# Side-chain swaps in a minibinder against a DUF5615 family PIN-like protein

Target, a DUF5615 family PIN-like protein: MSNDKLKILVDEMDDGMDDKLRKIGYDAFSVKKLRSEGKKLHTDYSIINYARENSMILVTRDTENGMACKENNLPYILLDNDEIFKIVVEKLKQF

Starting binder: SMSPEEALVDLFDRMVDLVEQGRAEEAKEVAEEIKELADKYAGSNNPKAKRMARSILKDLKSYVEENLQ

Modelled complex:
Amino acid sequence: MSNDKLKILVDEMDDGMDDKLRKIGYDAFSVKKLRSEGKKLHTDYSIINYARENSMILVTRDTENGMACKENNLPYILLDNDEIFKIVVEKLKQF
Amino acid sequence: SMSPEEALVDLFDRMVDLVEQGRAEEAKEVAEEIKELADKYAGSNNPKAKRMARSILKDLKSYVEENLQ
Repeated sequence: MSNDKLKILVDEMDDGMDDKLRKIGYDAFSVKKLRSEGKKLHTDYSIINYARENSMILVTRDTENGMACKENNLPYILLDNDEIFKIVVEKLKQF
Repeated sequence: SMSPEEALVDLFDRMVDLVEQGRAEEAKEVAEEIKELADKYAGSNNPKAKRMARSILKDLKSYVEENLQ
């Protein structure tokens, strides 16, 4: 029930994360799989619009796509190089 | 009236439809229309329109390379 209310759309680069998210209870989808099912998701703006229309949180690694989400008031998680670097630094503290 | 984003996405979807119908020469003509309109917005002073246009041009380049060579 609680996790069924959070819908997640993973960008093409993160295909497969949707399967993992579903295993832990999120209602997750992949741009790559939706496109193969016939959804017209051929531009970043089509993807943003689809996510907004379906009340989904977009997961992306593309900084420009994250800025577009912010400008269009779409909830998003941006995992760009700066965010990944922060994770690497944090994990290096273990050594 | 249609926003620049809506116009470009609609043209893009039309190009894709033409490719899927095997109408490659018509799809190439629509690709040129997309590029012309997006180039106009990429040259504007509006940062949101510039970002949108650059994103569309990137998607167009990839699609054309994969589907309209």

Nothing here is measured in a laboratory: the structures are computed, as is the score that decides each outcome.

## 1. Position 16

The first step puts tyrosine in place of Val16, which rests against the target's His42 from binder helix 1. Predicted binding is essentially unchanged, and the starting design remains the baseline. The tyrosine also lies against His42, suggesting room for a ring but little benefit from one.

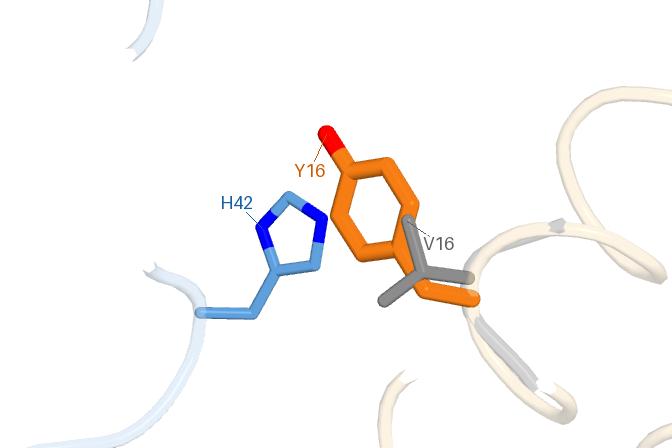
Tyrosine (orange) in place of Val16 (gray), beside the target's His42 (blue). Each close-up shows one of several predicted models, with close polar atoms joined by dashes; the description keeps to bonds found in a majority of the models.

## 2. Position 51

Tyrosine goes in place of Arg51, a helix 3 residue that forms salt bridges with the target's Glu64 and Glu71 and touches Met67 and Ala68. The score is about level, so arginine stays. Tyrosine retains only the Ala68 contact, but the binder's Lys58 now pairs with Glu64, which may offset the loss.

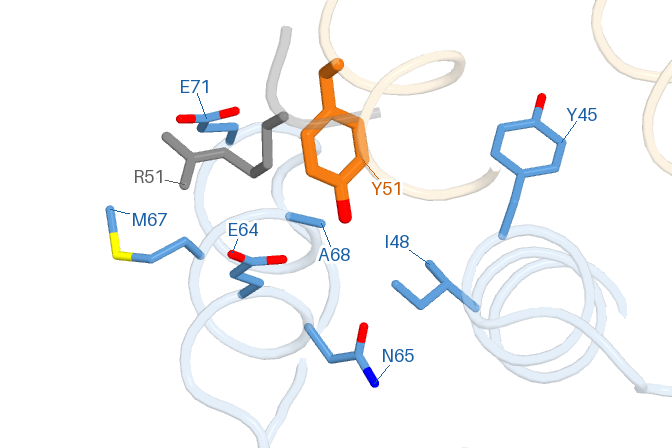
Tyrosine in place of Arg51, with target residues including Glu64, Met67, Ala68 and Glu71.

## 3. Position 52

Next comes alanine in place of Met52, which leans on the target's Tyr45 from helix 3. This design is superior by the score and becomes the baseline. Alanine still touches Tyr45. The binder's Lys48 gains a hydrogen bond to the backbone of target Glu71, and its Arg54 a salt bridge to Glu64, while its Ser55 loses a hydrogen bond to Asp44. The smaller side chain may let the helix settle more favorably.

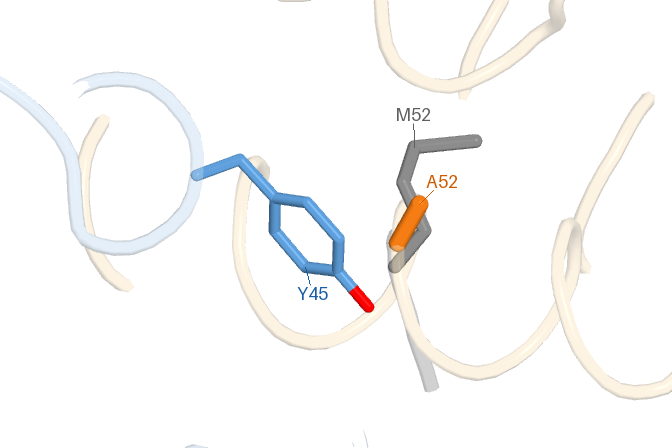
Alanine in place of Met52, beside the target's Tyr45.

## 4. Position 55

This step tries alanine in place of Ser55, another helix 3 neighbor of the target's Tyr45. Predicted binding is reduced, and serine is kept. The Tyr45 contact survives, and the baseline already lacks the hydrogen bond to target Asp44, so the contacts do not explain the decline.

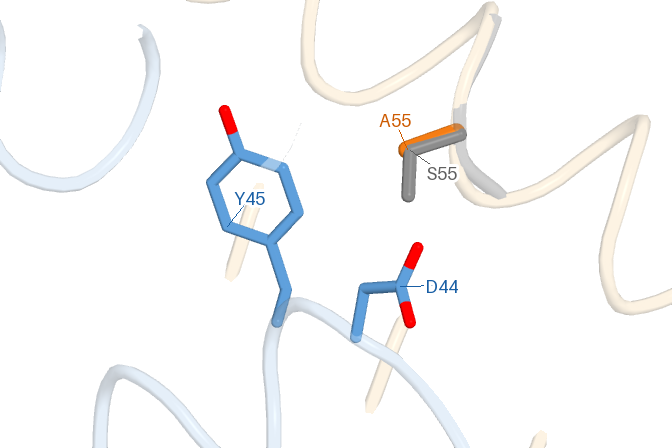
Alanine in place of Ser55, near the target's Asp44 and Tyr45.

## 5. Position 12

Methionine goes in place of Phe12, whose ring on helix 1 covers the target's loop residues His42 and Thr43. The variant is inferior by the score and is dropped. Methionine reaches Thr43 alone; a flexible chain probably cannot span both residues as a flat ring does.

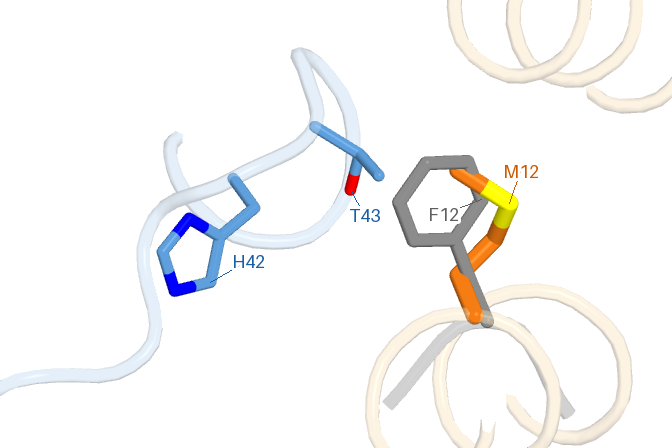
Methionine in place of Phe12, with the target's His42 and Thr43.

## 6. Position 58

The swap here is threonine in place of Lys58, which extends from helix 3 to form a salt bridge with the target's Asp62. Predicted binding hardly moves, and the baseline stands. Threonine has no lasting target contact, so the bridge seems dispensable, as solvent-exposed charge pairs often are.

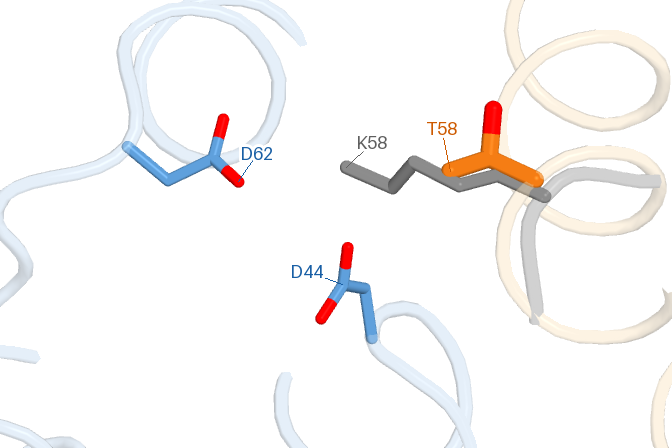
Threonine in place of Lys58, with the target's Asp44 and Asp62.

## 7. Position 59

Asparagine goes in place of Asp59 on helix 3. The aspartate touches the target's Thr43 and hydrogen-bonds to the backbone of Asp44, close to that residue's negative charge. Predicted binding is improved, and the swap enters the baseline. Asparagine keeps both contacts and adds a hydrogen bond to the Asp44 side chain. The likely reason is that a neutral amide of similar shape replaces repulsion with a hydrogen-bond donor.

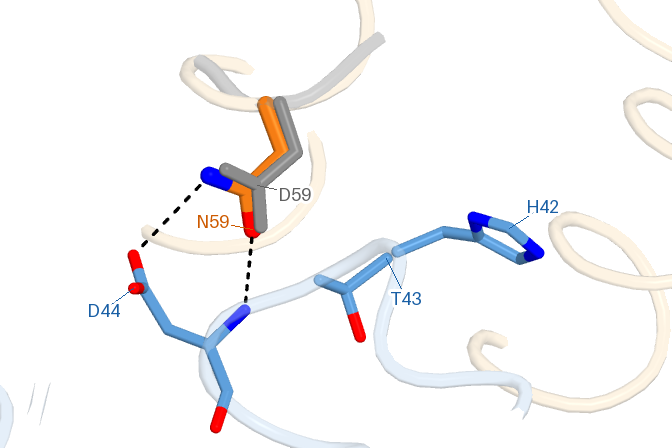
Asparagine in place of Asp59, with the target's His42, Thr43 and Asp44.

## 8. Position 9

This step places serine in place of Val9, a helix 1 residue nestled against the target's Tyr45 and Ser46. By the score the result is inferior, so valine stays. Serine hydrogen-bonds to target Thr43 and still touches Tyr45, but leaves Ser46. Contacts shift elsewhere too: the binder's Ala52 parts from Tyr45, and its Lys48 loses the bond to Glu71. New polar contacts apparently fail to make up for lost nonpolar packing.

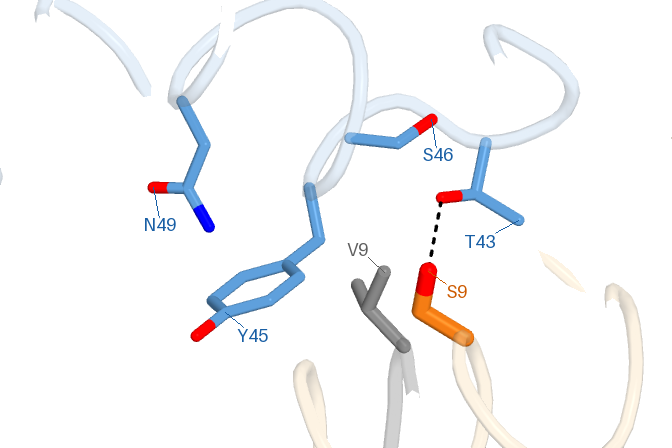
Serine in place of Val9, with the target's Thr43, Tyr45, Ser46 and Asn49.

## 9. Position 16

Isoleucine is tried in place of Val16, the binder residue beside target His42. Predicted binding is reduced, and the swap is discarded. Isoleucine touches both Lys40 and His42 on the target, while the binder's Phe12 loses His42. Since the larger tyrosine is tolerated in step 1, the problem may be a shape that disturbs Phe12, rather than bulk alone.

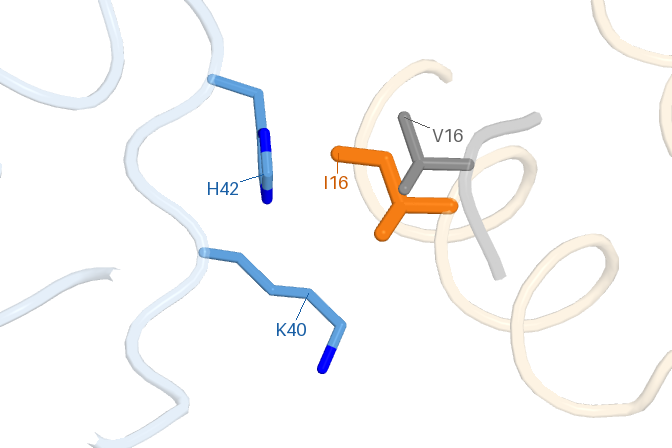
Isoleucine in place of Val16, with the target's Lys40 and His42.

## 10. Positions 9 and 47

Two swaps come together: isoleucine in place of Val9, which contacts the target's Tyr45 and Ser46, and arginine in place of Pro47, a helix 3 residue with no persistent target contact. The pair is superior by the score, and both join the baseline.

Isoleucine keeps valine's partners, and arginine forms a salt bridge with target Glu71. The binder's Lys48 loses its hydrogen bond to Glu71, and its Arg54 the bridge to Glu64. Fuller nonpolar packing, the new charge pair or both could be responsible, as neither swap is tested alone.

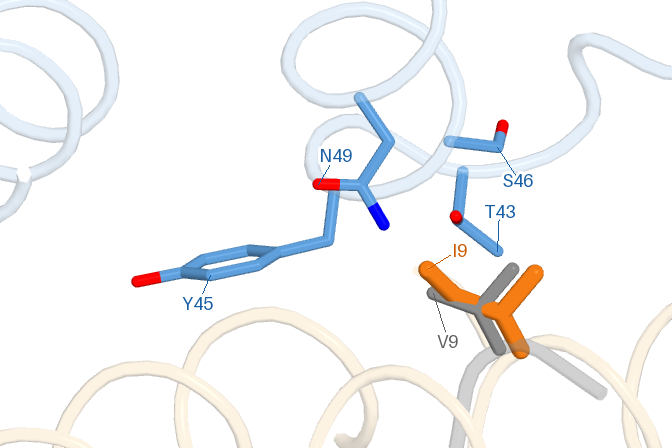
Isoleucine in place of Val9, with the target's Thr43, Tyr45, Ser46 and Asn49.

## 11. Positions 56 and 65

On helix 3, methionine goes in place of Ile56, which touches the target's Thr43, and lysine in place of Glu65, which has no regular target partner. Predicted binding is much the same, and neither is kept. Methionine preserves the Thr43 contact and lysine finds no partner, so the interface seems little altered.

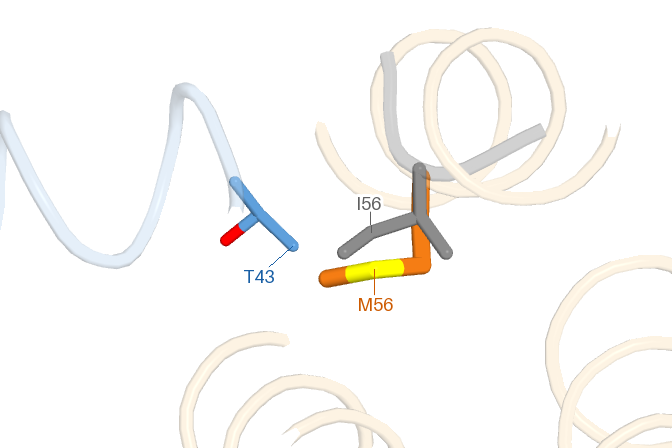
Methionine in place of Ile56, beside the target's Thr43.

## 12. Positions 5 and 56

This step combines alanine in place of Glu5, on helix 1 against the target's Tyr45, with methionine in place of Ile56, against Thr43. The score shows no real difference, and the baseline holds. Both contacts persist, suggesting that position 5 needs no charge and that position 56 accepts either nonpolar chain.

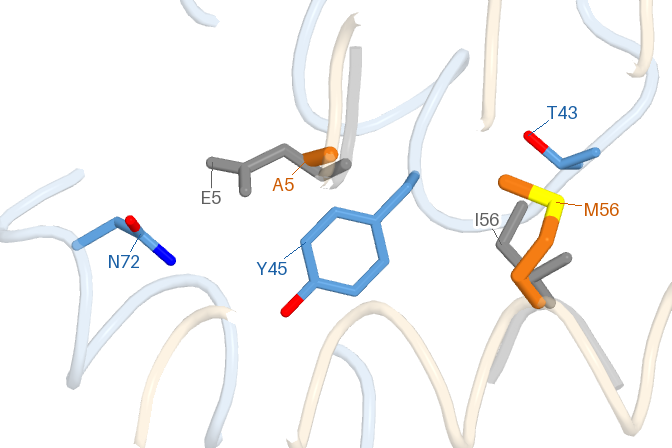
Alanine in place of Glu5 and methionine in place of Ile56, with the target's Thr43, Tyr45 and Asn72.

## 13. Positions 55 and 59

Tyrosine in place of Ser55 accompanies threonine in place of Asn59. The serine touches the target's Tyr45, while the asparagine touches Thr43 and hydrogen-bonds twice to Asp44. Predicted binding is sharply reduced, and both swaps are dropped. The binder can no longer be placed reliably, so its contacts cannot be read. Crowding by tyrosine and loss of the amide's bonds are both plausible causes.

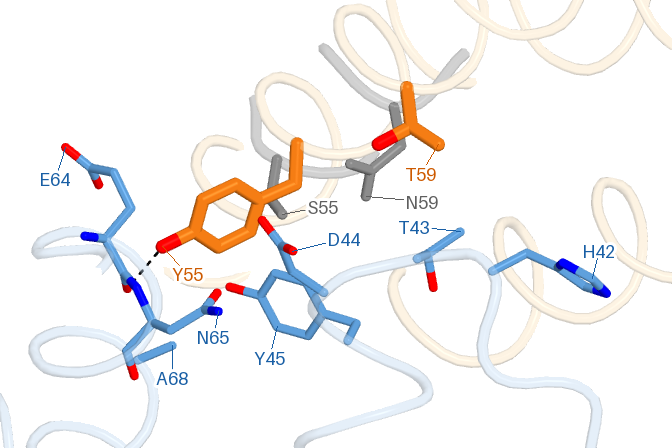
Tyrosine in place of Ser55 and threonine in place of Asn59, with target residues including Thr43, Asp44 and Tyr45.

## 14. Position 35

Tyrosine goes in place of Lys35, a helix 2 residue that does not engage the target. The variant scores about even with the baseline and is set aside. Tyrosine makes no steady contact either, which probably explains the indifference.

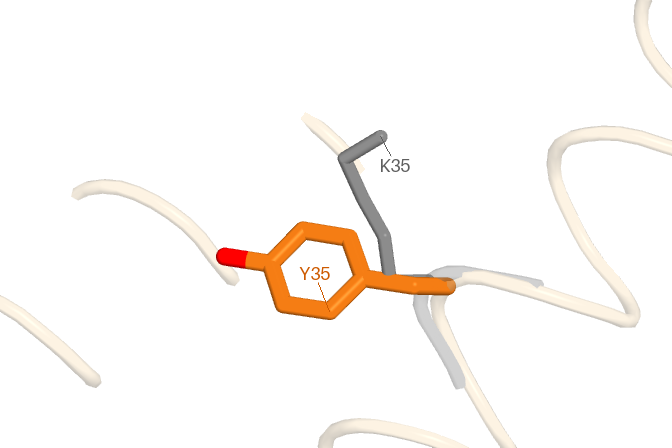
Tyrosine in place of Lys35, with no target residue near enough to draw.

## 15. Position 43

The binder receives asparagine in place of Gly43, in helix 2 and clear of the target. Predicted binding is effectively unchanged, so glycine remains. The added side chain appears too distant to find a partner.

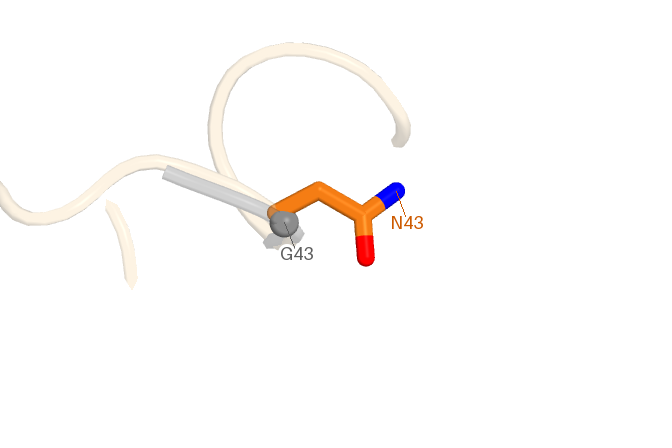
Asparagine in place of the binder's Gly43, with no target residue close enough to show.

## 16. Position 13

Serine is tried in place of Asp13, which lies against the target's Lys40 from helix 1. This design is inferior by the score, and aspartate is retained. Serine only grazes Lys40. Being shorter and neutral, it probably gives up both packing and attraction to the positive lysine.

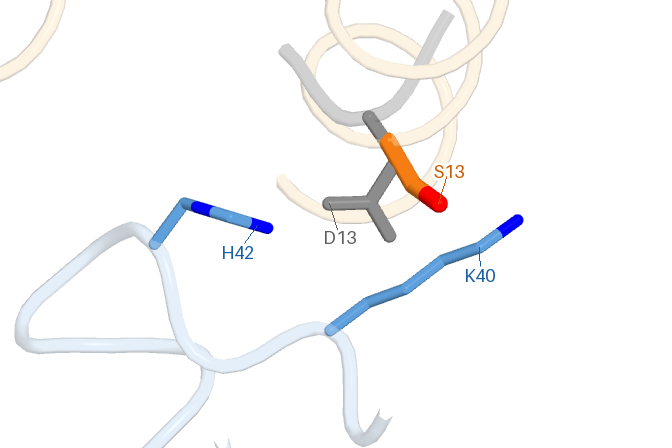
Serine in place of Asp13, with the target's Lys40 and His42.

## 17. Position 25

Aspartate goes in place of Glu25, on helix 2 and without a regular target contact. Predicted binding stays about level, as does the baseline sequence. Aspartate keeps the charge and likewise stays off the interface. The binder's Lys58 takes over the salt bridge to target Glu64 from Arg51, apparently an even exchange.

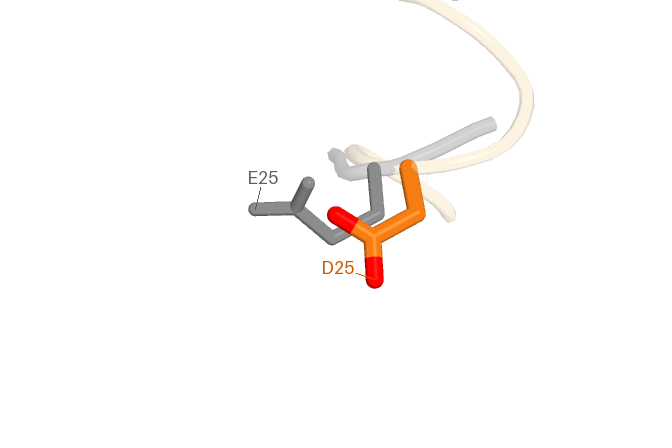
Aspartate in place of Glu25, with no target residue within drawing range.

## 18. Position 12

This step puts serine in place of Phe12, the binder's ring over target His42 and Thr43. The variant is far inferior by the score and is discarded. Serine loses His42 and scarcely reaches Thr43. New contacts from the binder's Ile9 to target Asn49 and from its Arg54 to Glu64 do not compensate. Together with step 5, this suggests that the loop needs a broad nonpolar surface.

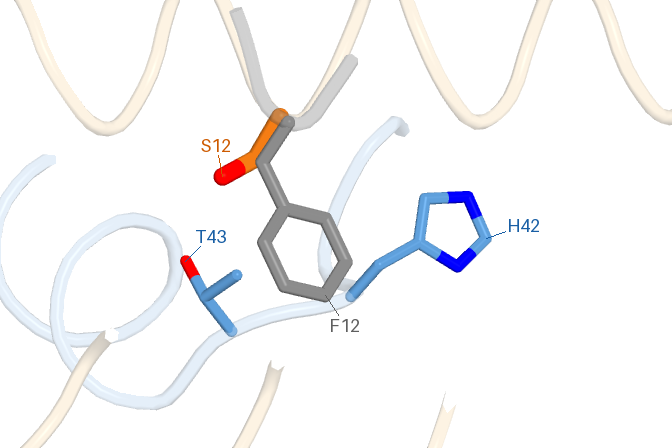
Serine in place of Phe12, with the target's His42 and Thr43.

## What the predictions favor

The best design is the baseline from step 10, which carries Ile9, Arg47, Ala52 and Asn59. It is far superior to the start by the score, and its interface is predicted with confidence.

Final binder: SMSPEEALIDLFDRMVDLVEQGRAEEAKEVAEEIKELADKYAGSNNRKAKRAARSILKNLKSYVEENLQ

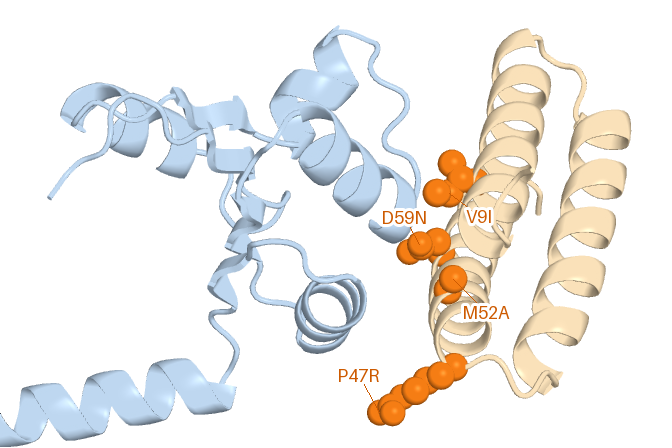
The final complex, with the target pale blue, the binder pale orange and the side chains changed from the start as orange spheres.

Binder helices 1 and 3 carry the interface. Against the target's Lys40, His42 and Thr43, the predictions favor phenylalanine at binder position 12, aspartate at 13 and valine or tyrosine at 16. Around target Tyr45, they favor a branched nonpolar residue at 9, a small alanine at 52 and serine at 55. Beside target Asp44, position 59 does better with a neutral amide than with an acid.

The target's Glu64 and Glu71 pair with the binder's arginines at 47 and 51, although Arg51 is replaceable and Arg47 is never tested alone. Binder positions 5, 56, 58 and 65 and the sampled helix 2 sites tolerate the swaps tried.

The predictions argue against serine at 9, 12 or 13, methionine at 12, isoleucine at 16, alanine at 55, and tyrosine at 55 combined with threonine at 59. They also disfavor a negative charge next to the target's Asp44.